Researcher: The target is acylphosphatase from Caldivirga maquilingensis: MGSGVRVRVIVKGIVQGVGFRSFIRRHATALGLTGYVRNLPDGESVEIVVSGPEDRVNELIKLAKRGPPAAVVDSVEVEPYEGVEDFTGFSVRYD

The starting binder is an antibody Fv: VH: QVQLQQSGPRLVRPSQTLSLTCAISGDSVSARYVSWSWIRQSPSRGLEWLGRTDVFLLLSNDYAVSVKSRITVNPDTSRNQFTLQLNSVTPEDTALYYCAREPLTSREKGFNYWGQGTLVTVSS VL: QSALTQPASVSGSPGQSITISCTGTSSDVRYVKYVTWYQQHPDKAPKVLLYYVNKRASGVSSRFSGSKSGNTASLTISGLQAEDQADYHCSSPGRGGTVVFGGGTKLTVL

Predicted starting complex, target first:
Amino acid sequence: MGSGVRVRVIVKGIVQGVGFRSFIRRHATALGLTGYVRNLPDGESVEIVVSGPEDRVNELIKLAKRGPPAAVVDSVEVEPYEGVEDFTGFSVRYD
Amino acid sequence: QVQLQQSGPRLVRPSQTLSLTCAISGDSVSARYVSWSWIRQSPSRGLEWLGRTDVFLLLSNDYAVSVKSRITVNPDTSRNQFTLQLNSVTPEDTALYYCAREPLTSREKGFNYWGQGTLVTVSS
Amino acid sequence: QSALTQPASVSGSPGQSITISCTGTSSDVRYVKYVTWYQQHPDKAPKVLLYYVNKRASGVSSRFSGSKSGNTASLTISGLQAEDQADYHCSSPGRGGTVVFGGGTKLTVL
């Protein structure tokens, strides 16, 4: 299951309305990671909650820092995910 | 308590490489939610962030545009330290150089621990 | 020059409140919504005061507060004390994971 790490990642910038969530879901799924990605209500942040092997989680964070072509990433915050939810796949969540 | 101890030469000739080391105690250069930066300070430019390294994420080092072609920041996990190398220095690189710790989390931001500073003079 | 502009100096008397500004370029207000403020005494490294404009770092007195309006972030020091005499710097994230500092402000306590 989540045998590695569980992290919450907050990506700030021009990251909503630029294909960011689809970009993250595609890469997370290809990496075999579980969790979710969603837009935050502030209009300028995306939350990624992700679980899996540390090296694959780190690769997803690296991809998130770059983003899809239209994105402009200003900062990335990473912290332990302290919620209790277990994930069975990787999904896009909506407000 | 986290402590950053800097070392390196204080006089460098133009065109040479400036090399500084920052030894870490009370934390690890490979700490999962922390990055490590070099920042310099001069009367003419104030504080100037130069670059960072991040062992946990291994994403990429980030460098300031003004020095990107000349700078390398490297971690050394075996010695719990990180280094600055700045190639092809000129007298405009004369400054007080600091290493600093930057938490990546949302609950603590900014450079929260700094080295003691190293005044580096670039002159012939 | 710097994408963040600060006044070169400010002064105040003990007990007064003073404000130091940090102004982003007119075209991008994002520089000021993530501002971090630092205090630097002579011959010492900077120390974090506030982050995210108005959140105090651990151990920082409530005399230090922050705000923003438009493309300007402000640090306010109330009840000015002699030990507040120092340089004050603002910073913000830049493009591509970079960090930008303001030019710094020297505070003199009269």
């Amino acid at each position: 299951m989540g045998s590695g790490v569980r992290v919450r990642v907050i990506v700030k910038g021009i990251v909503q309305g630029v294909g960011f969530r689809s970009f993250i879901r595609r890469h997370a799924t290809a990496l075999g990671l579980t969790g979710y990605v969603r837009n935050l209500p502030d209009g300028e942040s995306v939350e990624i909650v992700v679980s899996g092997p540390e090296d694959r989680v780190n690769e997803l964070i690296k991809l998130a820092k770059r983003g899809p072509p239209a994105a402009v990433v200003d900062s990335v915050e990473v912290e332990p995910y302290e919620g209790v939810e277990d994930f069975t796949g990787f999904s896009v969540r909506y407000d | 308590q986290v402590q950053l101890q800097q070392s390196g030469p204080r006089l460098v000739r133009p065109s040479q490489t400036l090399s500084l080391t920052c030894a870490i105690s009370g934390d690890s250069v490979s700490a999962r939610y922390v990055s490590w930066s070099w920042i310099r300070q001069s009367p003419s430019r104030g504080l100037e962030w130069l670059g960072r390294t991040d062992v946990f994420l291994l994403l990429s080092n980030d460098y300031a545009v003004s020095v990107k072609s000349r700078i390398t920041v490297n971690p050394d996990t075996s010695r719990n330290q990180f280094t600055l190398q700045l190639n092809s220095v000129t007298p405009e690189d004369t400054a007080l150089y600091y290493c600093a710790r930057e938490p990546l989390t949302s609950r603590e931001k900014g450079f929260n621990y700094w080295g003691q500073g190293t005044l580096v003079t670039v002159s012939s | 020059q710097s994408a963040l502009t600060q006044p070169a100096s400010v002064s105040g008397s003990p007990g007064q409140s003073i404000t130091i500004s940090c102004t982003g370029t007119s075209s991008d207000v994002r520089y000021v919504k993530y501002v971090t403020w630092y205090q630097q005494h002579p011959d010492k490294a900077p120390k974090v005061l506030l982050y995210y404009v108005n959140k105090r770092a651990s151990g920082v007195s409530s005399r230090f507060s922050g705000s923003k309006s438009g493309n300007t972030a402000s640090l306010t020091i109330s009840g000015l004390q002699a030990e507040d005499q120092a340089d004050y710097h603002c910073s913000s994230p830049g493009r591509g994971g970079t960090v930008v500092f303001g030019g710094g402000t020297k505070l003199t306590v009269l």

Where do they meet?

Modeller: Along the target's strand residues V72 to P80, the neighbouring helix from E54 to R66, and nearby K12, I14 and E44. All structures and outcomes here are computed predictions, not assay measurements. HC and LC mark the binder's heavy and light chains, each numbered sequentially; unprefixed residues are the target's.

Researcher: HC K109→N replaces a lysine salt-bridged to E77. Is binding up, down or flat?

Modeller: Far down, in the prediction. No reliable bound arrangement emerges, so the lost charge pair is only a plausible cause.

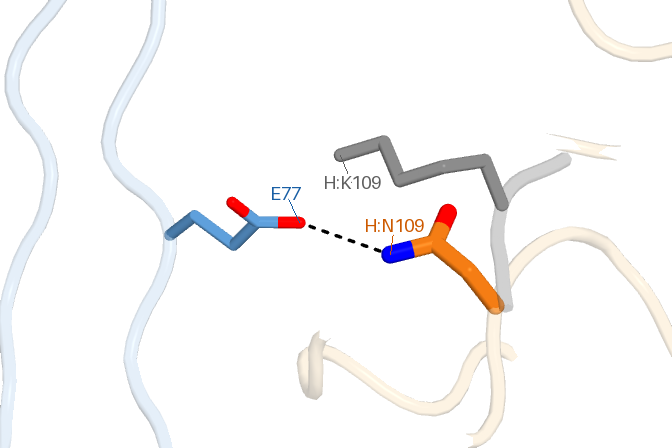
HC K109→N beside target E77, with the old side chain gray, the new one orange and target residues blue. Here and below, any dashes link polar atoms that lie close in one sampled model; some don't hold up in repeat predictions, and the text doesn't count them.

Researcher: LC G97→F replaces a CDR-L3 glycine that grazes V73 and D74. Which way does binding move?

Modeller: Upward, as modelled, making this the best design so far. Phenylalanine rests against K65 and V73 through V76, probably covering surface that glycine leaves bare.

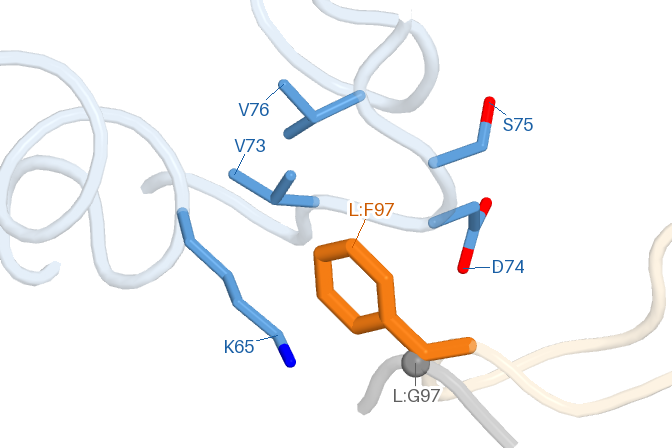
LC G97→F with target K65 and V73 through V76.

Researcher: In HC S106→D/LC Y31→H, the serine hydrogen-bonds to E79 and the tyrosine has no steady partner. Would this candidate bind better or worse?

Modeller: Worse, by prediction. Histidine brushes D74, aspartate sits near E77 and E79, and HC K109 loses its salt bridge. Repulsion seems likely, though either replacement could contribute.

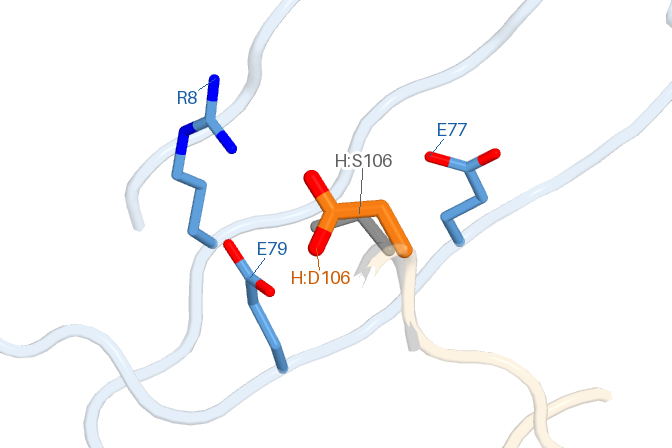
HC S106→D with target R8, E77 and E79.

Researcher: HC F56→Y alters a CDR-H2 ring lying against E54. Does it leave binding unchanged?

Modeller: No, predicted binding goes up, and the replacement is kept. Tyrosine hydrogen-bonds to E54, suggesting that its hydroxyl suits this acidic spot.

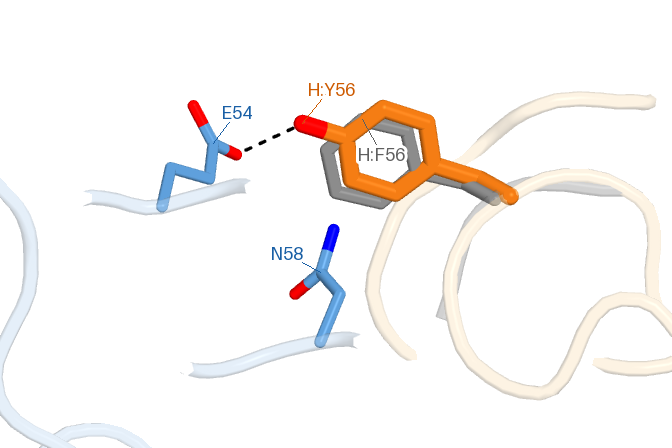
HC F56→Y with target E54 and N58.

Researcher: Rate HC S106→H, where the CDR-H3 serine makes backbone and side-chain hydrogen bonds with E79.

Modeller: Most likely harmful to modelled binding. Histidine leans on E77 and bonds there instead, apparently a poor trade for holding E79.

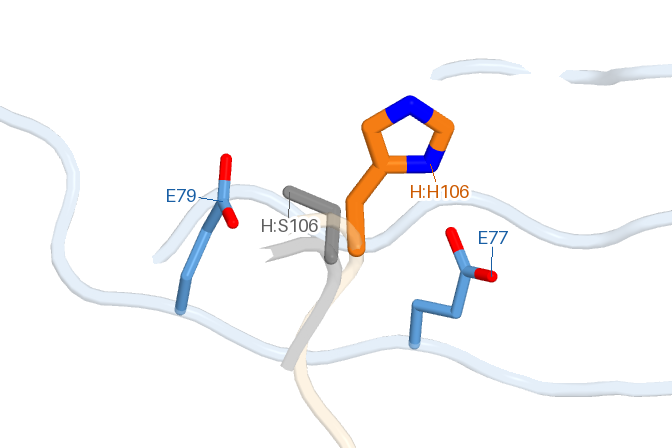
HC S106→H with target E77 and E79.

Researcher: LC F97→P replaces the ring covering K65 and V73 through V76, at a residue backbone-bonded to V73. Stronger or weaker?

Modeller: Weaker, as computed. Proline touches only K65 and D74. It offers less surface and constrains the backbone, which may explain why its loop neighbours also lose contacts.

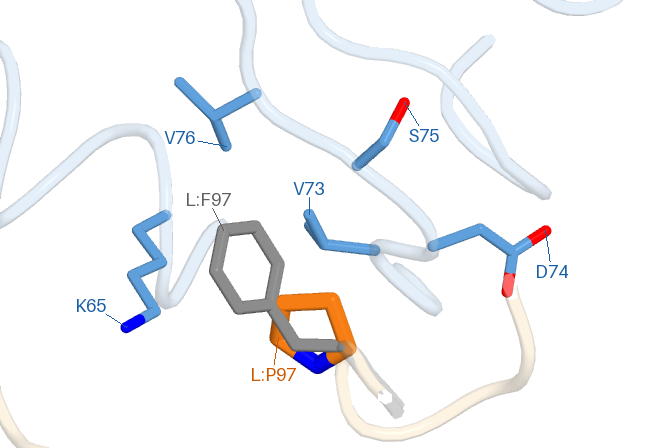
LC F97→P with target K65 and V73 through V76.

Researcher: HC Y56→N replaces the tyrosine bonded to E54. Up, down or flat?

Modeller: Predicted binding is down. A backbone hydrogen bond to N58 appears, but asparagine seems too short to reach E54.

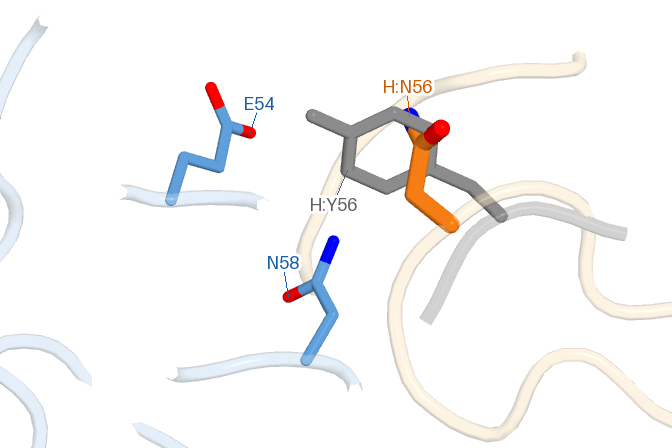
HC Y56→N with target E54 and N58.

Researcher: HC S106→P/LC F97→N changes the serine holding E79 and the ring spanning K65 and the strand. Which direction does binding take?

Modeller: Steeply downward, in the prediction. Proline meets E77 and E79 without hydrogen bonds, while asparagine retains only K65. Both losses may matter.

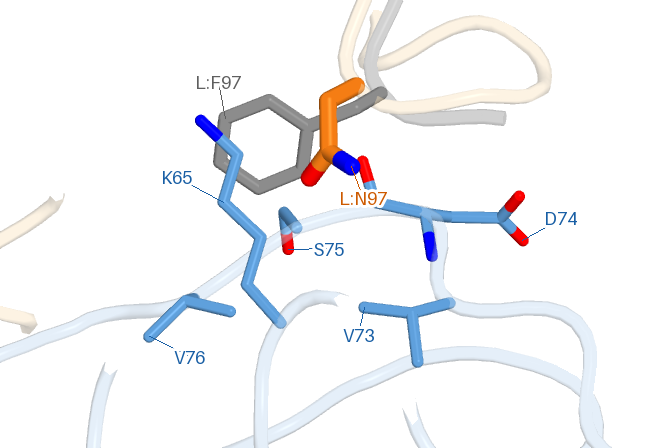
LC F97→N with target K65 and V73 through V76.

Researcher: HC T105→I/LC F97→W replaces a threonine resting on E79 and enlarges that same ring. Better or worse?

Modeller: Much worse, as modelled, with no dependable placement on the target. Crowding is conceivable, but neither replacement can be singled out.

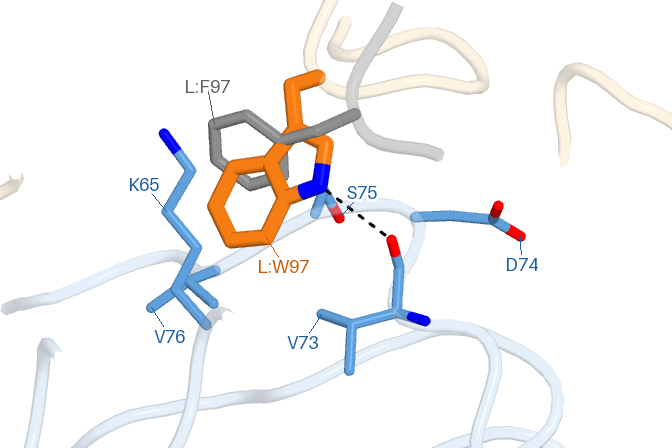
LC F97→W with target K65 and V73 through V76.

Researcher: In HC Y33→H/LC Y34→F, the first tyrosine lies against V78, E79 and P80; the second touches K12 and hydrogen-bonds to E44. Is binding unchanged?

Modeller: No, computed binding falls sharply. Phenylalanine lacks the hydroxyl for E44 and histidine offers a smaller ring, but without a trustworthy structure the cause stays open.

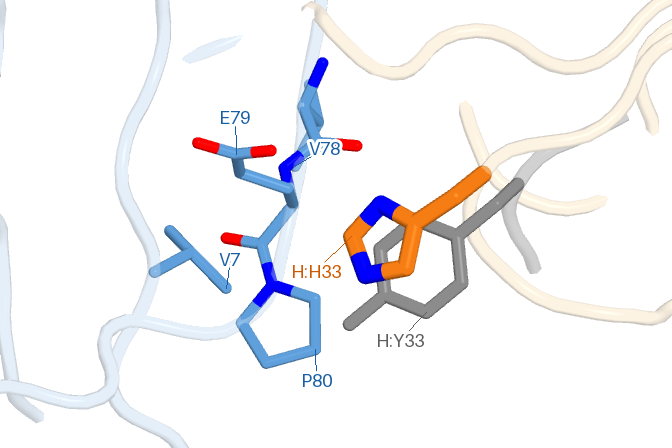
HC Y33→H with target V7, V78, E79 and P80.

Researcher: Rate LC F97→G, which takes the ring off K65 and the strand.

Modeller: Harmful, by prediction. Glycine makes only a backbone bond to D74, supporting the idea that the ring's packing matters.

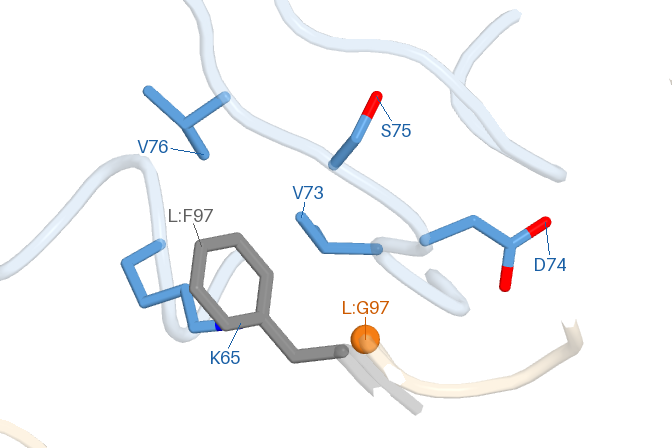
LC F97→G with target K65 and V73 through V76.

Researcher: HC Y33→F/HC K109→E changes the tyrosine over V78 through P80 and the lysine paired with E77. Stronger or weaker?

Modeller: Far weaker, as predicted. Phenylalanine keeps the tyrosine's contacts, whereas glutamate puts a negative charge beside E77. Repulsion is plausible, though this candidate does not isolate it.

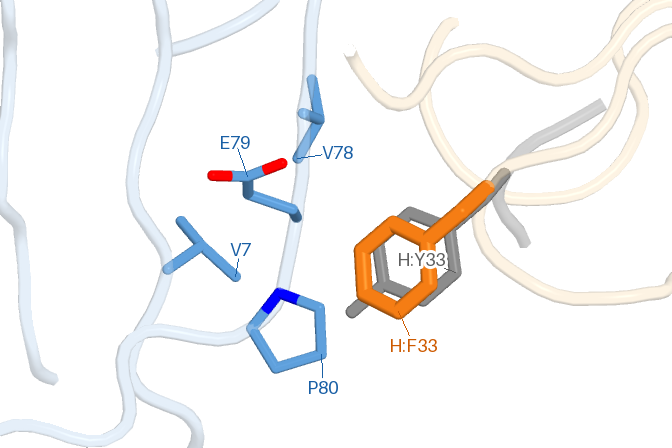
HC Y33→F with target V7, V78, E79 and P80.

Researcher: HC Y33→W alone enlarges that CDR-H1 ring over V78 through P80. Up, down or flat?

Modeller: Modelled binding is far down. Tryptophan gains V7 but leaves E79, and HC T105 and HC S106 also lose contacts with E79. Its bulk may displace CDR-H3.

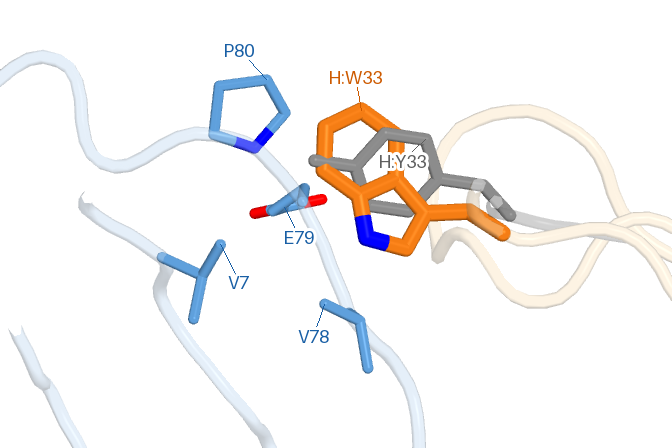
HC Y33→W with target V7, V78, E79 and P80.

Researcher: HC L104→V changes a residue whose backbone bonds to that of V78. Which way does binding go?

Modeller: Downward, as computed. The bond survives, so local contacts do not explain it. Elsewhere, CDR-L3 loses contacts with I14, V73 and D74.

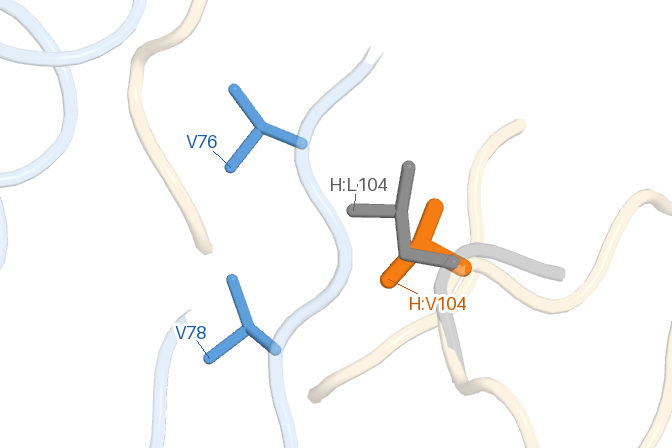
HC L104→V with target V76 and V78.

Researcher: Consider HC L59→F/HC S60→D. In the best design so far, the leucine has no lasting contact and the serine skims K65. Better or worse?

Modeller: Better, by prediction, and both are kept. Phenylalanine settles against I61, K62 and K65; aspartate makes a backbone hydrogen bond with K65 and a salt bridge with R66. Packing and charge pairing probably suit this basic stretch of helix, though their shares are unknown.

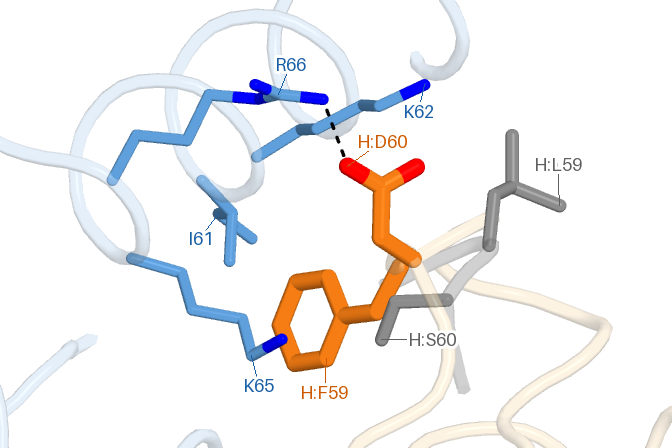
HC L59→F/HC S60→D with target I61, K62, K65 and R66.

Researcher: Which design is best overall?

Modeller: The one carrying HC F56→Y/HC L59→F/HC S60→D/LC G97→F, predicted to bind far better than the start: VH: QVQLQQSGPRLVRPSQTLSLTCAISGDSVSARYVSWSWIRQSPSRGLEWLGRTDVYLLFDNDYAVSVKSRITVNPDTSRNQFTLQLNSVTPEDTALYYCAREPLTSREKGFNYWGQGTLVTVSS VL: QSALTQPASVSGSPGQSITISCTGTSSDVRYVKYVTWYQQHPDKAPKVLLYYVNKRASGVSSRFSGSKSGNTASLTISGLQAEDQADYHCSSPGRGFTVVFGGGTKLTVL

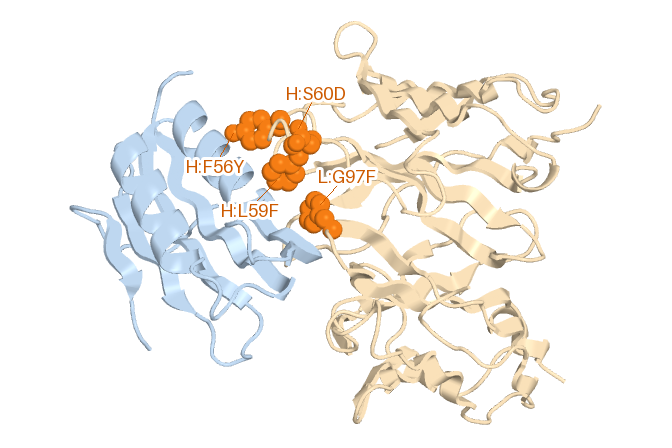
The whole final complex, with the target pale blue, the binder pale orange and side chains that differ from the start as orange spheres.

Researcher: What does this target want from a binder?

Modeller: Along the helix, the predictions favor a long hydrogen-bond donor, HC Y56, for E54, and the aromatic and acidic pair HC F59 and HC D60 near I61 through R66. Along the strand, they favor LC F97 for packing, HC Y33 over V78 and P80, small polar HC S106 at E79, positive HC K109 at E77, and leucine over valine at HC 104.

They disfavor acidic side chains near E77 and E79, though that evidence comes from paired replacements. They also disfavor removing the ring at LC 97, or adding bulk with tryptophan at HC 33 or histidine at HC 106.